# Reading an antibody interface with chorismate mutase, mutant by mutant

The starting design is an antibody Fv that sits against a mostly helical face of chorismate mutase from Actinomycetota. All structures and binding effects described here come from computation, with nothing measured at the bench.

The target: MAVRAIRGATQVDADDREQVLEATRELVSAVMERNALSRDDVISILFTATPDLVSEFPALAARELGFGDVPLMCATEMSVPHALPRVLRLMAHVETEKPRADIQHVYLRGAVALRRDIAQ

The starting Fv: VH: QVQLVQSGAEVKKPGASVKVSCKASGYTSPNDRIHWVRQAPGQGLEWVGWINIELDIFFYAQKFRGRVTMTRDTSISTAYMELSRLRSDDTAVYYCARLPNSLNKGRDKDFPWGRGTLVTVSS VL: QAVLTQPPSVSGAPGQRVTISCTGSSSNIGDDSYVHWYQQLPGTAPKLLIYEDKNRASGVPDRFSGSKSGTSASLAITGLQAEDEADYYCQSQRKYSITHVFGGGTQLTVL

The predicted pose of the binder on its target:
């Protein structure tokens, strides 16, 4: 077993509570399923949202997927003028047998523009 | 071929709970979602939610949140759906199914449905 | 919440072509969503016919086809046969979405 970090990102069309929750549920479930991770393998998830997203905590979406006993934290992302707007990110730390090269980072919706060479 | 084998019919009184099972047999893909869909007599299909058997992540339709619990037993590749505080309008056939998703991009085109479990809630 | 509208019934004679429509809104049928189609024969479980707008499921004959345009999708059945008499459901799903919406269903009668 080793500790690995997994990055994820997605984008919503507007600062809307249900859009934030839906996009976050998509992102969390894709991170788990593409990496074949059990909920018990997850140590923690840090979520960030760009400053234009204030309607709801992304962590609520993770709780809806059964992550209520996993440490979750939400933060505002740095306000950089040229950054993509309406972006939700996560950093998950997990215990896994997978080597770093086999970890699949997950970029959904408009967030694929952030890292085309590693987008899925 | 993959088959989804469901538990038998149930008759319950209002206020009780029911637990329906769905065993994946044949080729198993335990890292995919098992969906629950119900159909009241003479009515259409209503999505209840899903669970990923291997990963133990789940999501419920808003209508059922607070009354439905989905669990699994990985050792026998079985998903469970439990519905509590039953009402007469919960009378339906409850199906488990594999539904299309983006994670199966051309690899797994087999999307079976169980035969269904009739749950009758009689007053 | 989102409602997918199907005609309650359609009919056709053997050998003819019929179509079944599925109409939604931009929030449930559009460029970033998928439409799937299911057949339910009397007394049986539903069976997937078409997934992701136009792809036939395994074992489905090519006389079944799907299409999507704007906020509408369509299932076409050519060479209609007696065994096609069934209920047909559309289902929408946003790409990567974890929620699903079914249409109200269409009863196909073969005359």

Residues are numbered sequentially along each chain, not by an antibody scheme. Heavy CDR-H2 lies across the target from M32 and E33 to L65 and F67. Heavy CDR-H1 and CDR-H3 also reach E33, while light CDR-L3 meets the target around E22, R25 and E26. This design is the first baseline, and each mutant is compared with the best design so far.

## 1. What does heavy L55F do?

Predicted binding is sharply reduced. In CDR-H2, the leucine nestles against target M32, E33, A36, L37 and S38. Phenylalanine keeps most of these neighbours but loses M32, suggesting that a flat ring fits less well than a branched side chain.

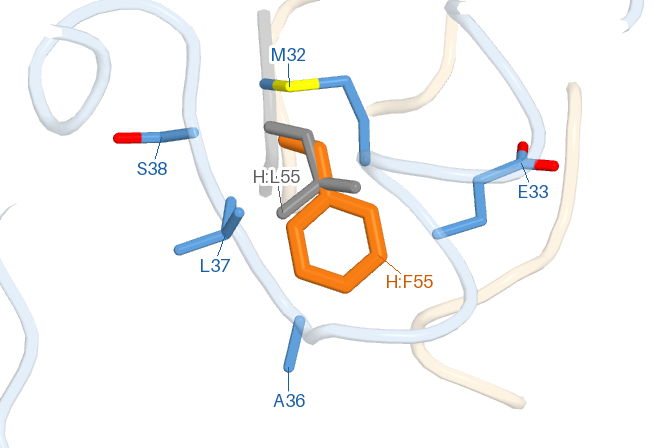
Heavy L55F beside target M32, E33 and A36, with the old side chain gray, the new one orange and target residues blue. Dashes in these pictures mark polar contacts in a single prediction; a bond that most other predictions lack is treated as absent in the text.

## 2. How does heavy L55N fare?

This mutant is a far poorer predicted binder. Asparagine preserves the backbone hydrogen bond with target R39, but of the leucine's packing partners only S38 remains. The two side chains are similar in size, so the likely cost is lost hydrophobic surface.

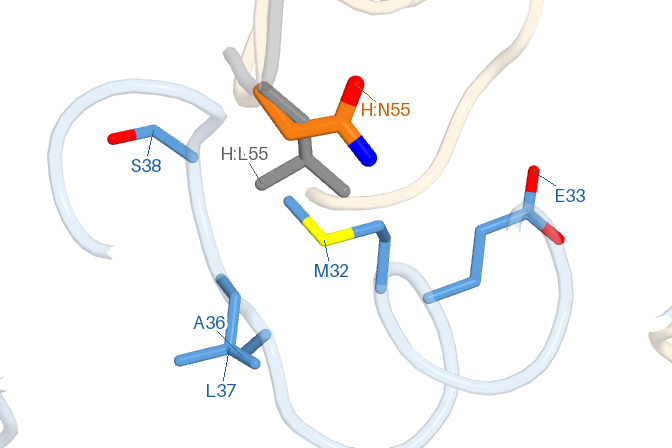
Heavy L55N with target M32, E33, A36, L37 and S38.

## 3. What happens with heavy I57K?

Predicted binding falls steeply. The CDR-H2 isoleucine rests against target S29, M32, E33, R39 and F67, whereas the lysine mutant cannot be placed reliably. Burying a charge beside methionine and phenylalanine is a plausible cause.

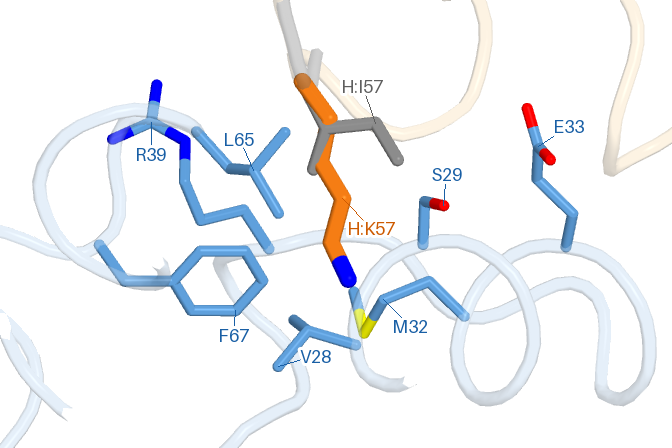
Heavy I57K laid onto the baseline pose, near target S29, M32 and F67.

## 4. What about heavy L55Y?

Tyrosine makes a much poorer predicted binder. It loses the contact with target M32 and the backbone hydrogen bond with target R39, while heavy F58 loses its backbone bond with target L65. The bulky ring seems to unsettle the loop. All three replacements for the leucine give up M32.

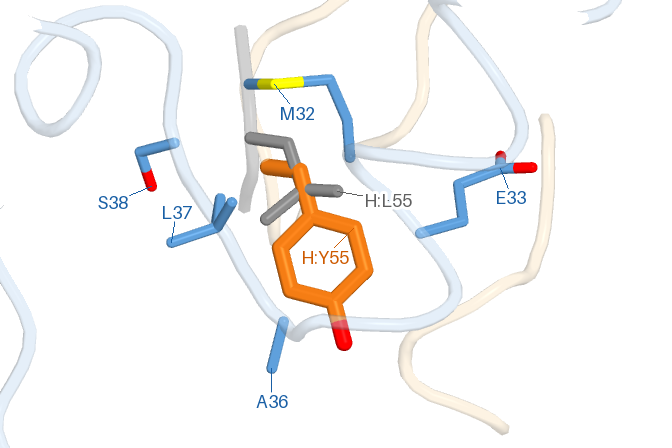
Heavy L55Y among target M32, E33, A36, L37 and S38.

## 5. How does light S97R compare?

Predicted binding is essentially unchanged, so the serine stays. Its hydrogen bond from CDR-L3 to target E22 becomes a salt bridge with arginine. Charged groups must shed water to pair up, which may cancel the benefit.

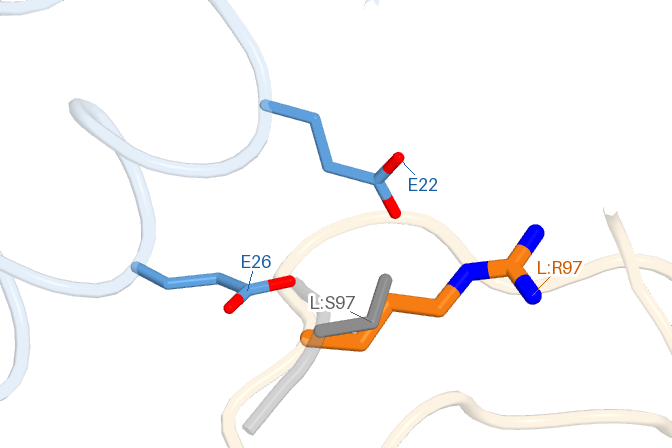
Light S97R beside target E22 and E26.

## 6. What does light T99H do?

It leaves predicted binding about where it was and is not kept. Neither threonine nor histidine makes a lasting target contact from this CDR-L3 position, which probably explains the tolerance.

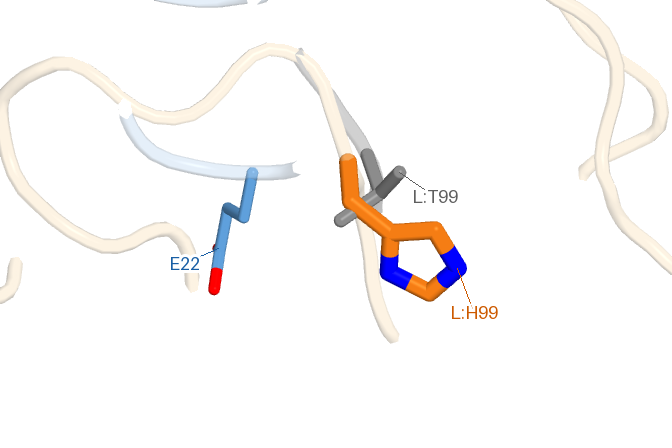
Light T99H with target E22.

## 7. What follows from heavy F58A?

Predicted binding is reduced. This CDR-H2 phenylalanine lies against target G66 and shares a backbone hydrogen bond with target L65, which alanine only grazes. Heavy L55 also loses its backbone bond with target R39, so the ring may help position the whole loop.

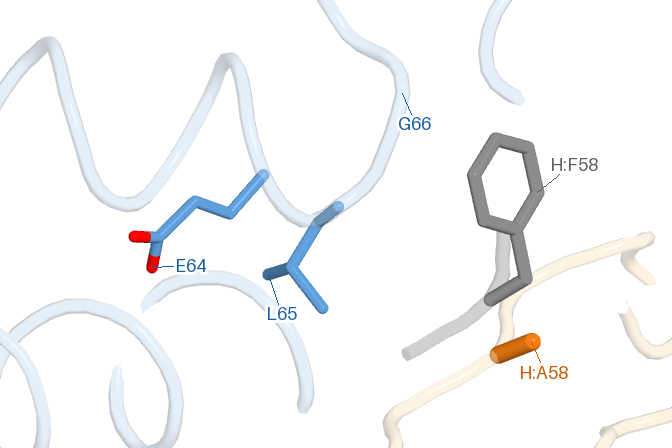
Heavy F58A near target E64, L65 and G66.

## 8. How does heavy R33Y fare?

The result is a far poorer predicted binder. The CDR-H1 arginine lies along target E33 and forms a salt bridge with it. Tyrosine cannot supply that positive charge, a likely reason for the drop, though the mutant's placement is too uncertain to read its contacts.

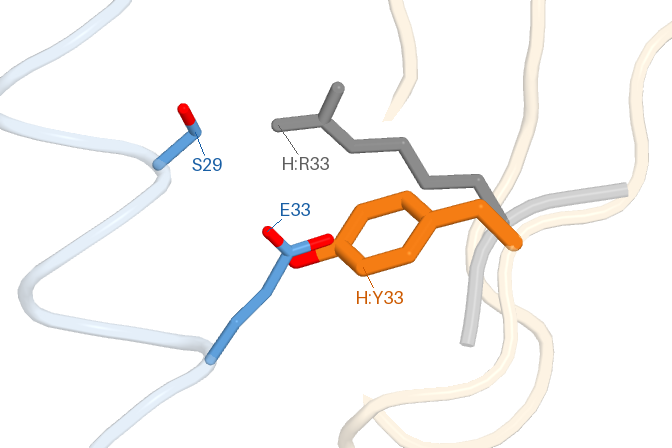
Heavy R33Y overlaid on the baseline pose, with target S29 and E33.

## 9. What happens with heavy D32Y?

Predicted binding is improved, and this mutant becomes the baseline. Neither side chain at this CDR-H1 position touches the target consistently. However, neighbouring heavy N31 gains a hydrogen bond to the backbone of target E33, even as heavy L103 lets go of target E33 and R34. The benefit appears indirect, perhaps through a change in how the loop sits.

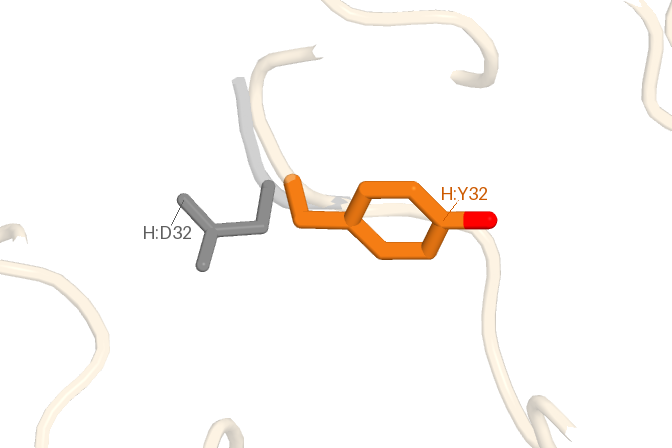
Heavy D32Y, with no target residue close enough to draw.

## 10. What about heavy N52S?

Against the new baseline, predicted binding is greatly reduced. The CDR-H2 asparagine hydrogen-bonds to target E33, and serine is probably too short to reach. Heavy R33 also stops packing against that glutamate, suggesting that the two binder residues hold it together.

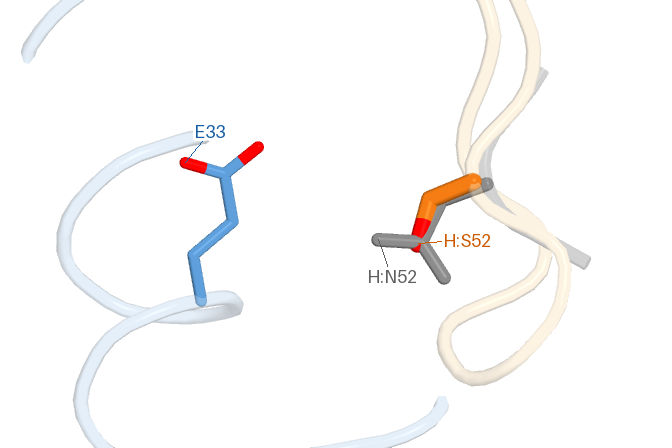
Heavy N52S beside target E33.

## 11. How does heavy I53P compare?

It is about as good a predicted binder, and the baseline stands. Neither isoleucine nor proline engages the target steadily. CDR-H2 apparently accommodates proline's restricted backbone at this spot.

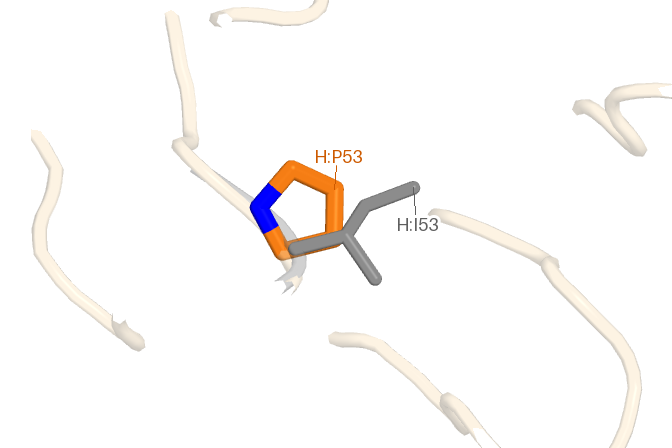
Heavy I53P, with no target residue in drawing range.

## 12. What does heavy W50Q do?

It reduces predicted binding severely. The CDR-H2 tryptophan presses against target L65, while glutamine finds no stable partner on the target. Hydrogen bonds also disappear between heavy R33 and target S29, heavy N52 and target E33, and heavy F58 and target L65. The large ring probably braces its neighbours as well as making its own contact.

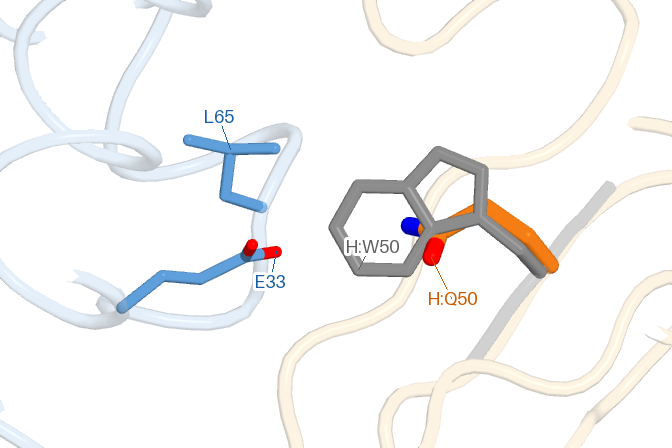
Heavy W50Q with target E33 and L65.

## 13. What follows from light I98V?

This mutant is a better predicted binder, so the mutation joins heavy D32Y in the baseline. Isoleucine and the smaller valine both rest against target R25 from CDR-L3. The contacts do not explain the gain.

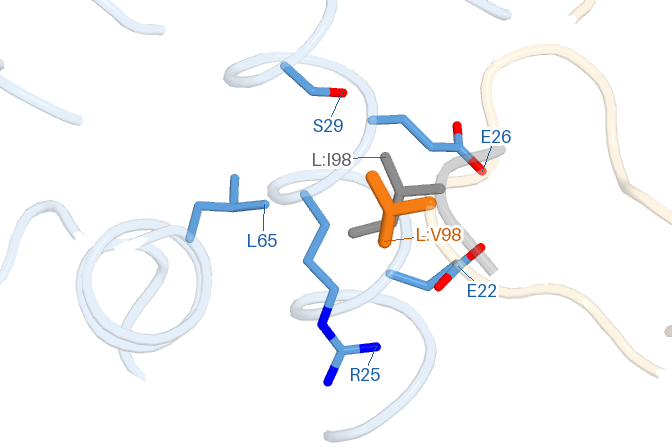
Light I98V near target E22, R25, E26 and S29.

## 14. How does heavy F59Y fare?

Predicted binding holds roughly level, and phenylalanine is retained. Both rings sit against target R25, E64 and L65 from CDR-H2. Tyrosine's hydroxyl adds a hydrogen bond to R25, but this may merely replace one with water.

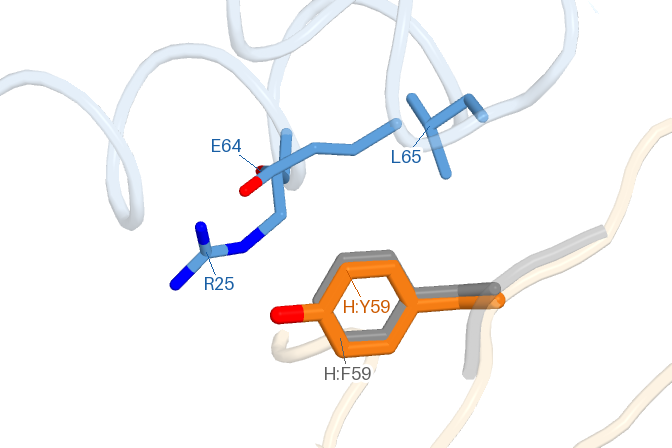
Heavy F59Y against target R25, E64 and L65.

## 15. What happens with heavy N31R?

Arginine gives a poorer predicted binder. It trades the hydrogen bond from CDR-H1 to the backbone of target E33 for contact with target A36. That fits the idea that the bond, which appears with heavy D32Y, is worth keeping.

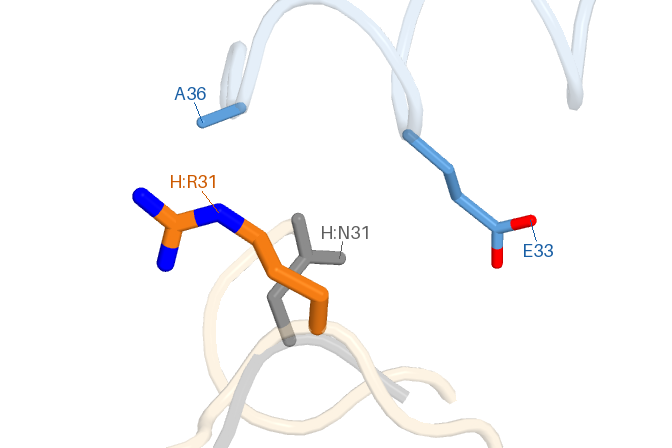
Heavy N31R beside target E33 and A36.

## 16. How does heavy R33H compare?

Predicted binding is strongly reduced. Histidine hydrogen-bonds to target E33 but lacks arginine's salt bridge and its bond to target S29. Heavy N31 and N52 lose their bonds to E33 too. Like tyrosine, histidine is mostly uncharged, so both results point to a need for a long, positive side chain.

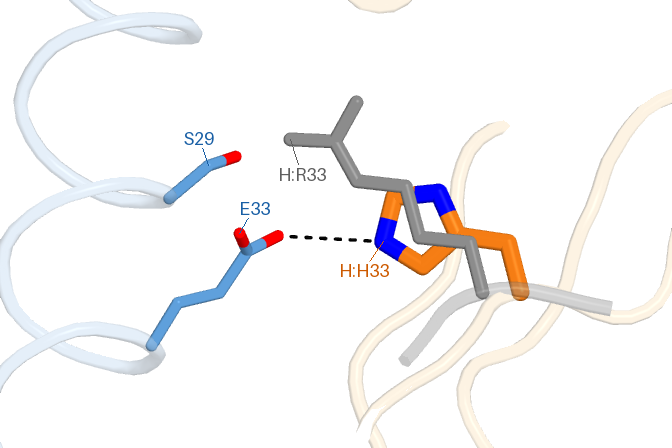
Heavy R33H with target S29 and E33.

## 17. What does light Y96G do?

Predicted binding is effectively unchanged, and the baseline keeps its tyrosine. The CDR-L3 ring leans on target E26 and L108, whereas glycine just brushes E26. Those contacts seem to contribute little, despite the size of the side chain.

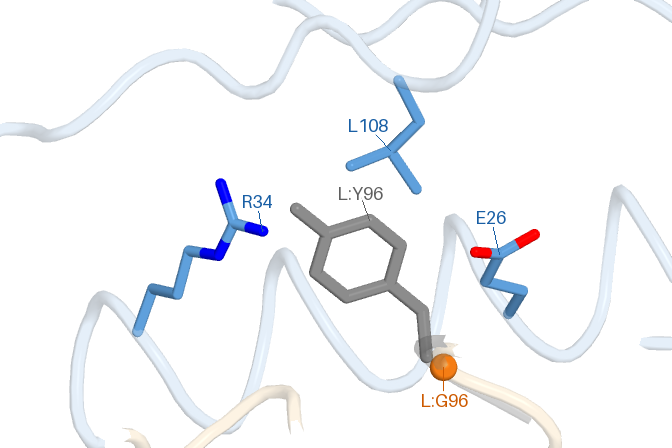
Light Y96G near target E26, R34 and L108.

## What this target wants

The best design in the series carries heavy D32Y + light I98V. It is a far better predicted binder than the start, and its interface is modelled with confidence.

Its sequence: VH: QVQLVQSGAEVKKPGASVKVSCKASGYTSPNYRIHWVRQAPGQGLEWVGWINIELDIFFYAQKFRGRVTMTRDTSISTAYMELSRLRSDDTAVYYCARLPNSLNKGRDKDFPWGRGTLVTVSS VL: QAVLTQPPSVSGAPGQRVTISCTGSSSNIGDDSYVHWYQQLPGTAPKLLIYEDKNRASGVPDRFSGSKSGTSASLAITGLQAEDEADYYCQSQRKYSVTHVFGGGTQLTVL

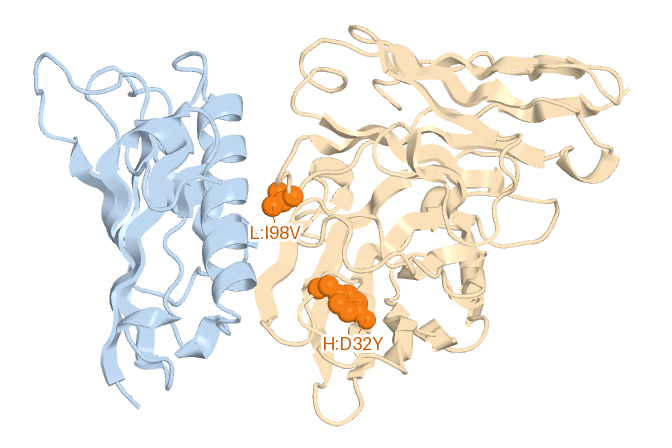
The whole final complex, with the target pale blue, the binder pale orange and side chains that differ from the start as orange spheres.

The predictions favor a polar network around target E33, with arginine at heavy 33 for the salt bridge and asparagines at heavy 31 and 52 for hydrogen bonds. Beside it, they favor a closely fitted hydrophobic CDR-H2: leucine at heavy 55 and isoleucine at heavy 57 against target M32, with tryptophan at heavy 50 and phenylalanine at heavy 58 by target L65 and G66. Tyrosine is preferred to aspartate at heavy 32, and valine to isoleucine at light 98.

Heavy 53 and 59 and light 96, 97 and 99 tolerate the substitutions tried, with no predicted gain. The changes to avoid, by these predictions, are a ring or polar group at heavy 55, a positive charge at heavy 57, smaller side chains in place of the rings at heavy 50 and 58, and anything that breaks the polar network around target E33.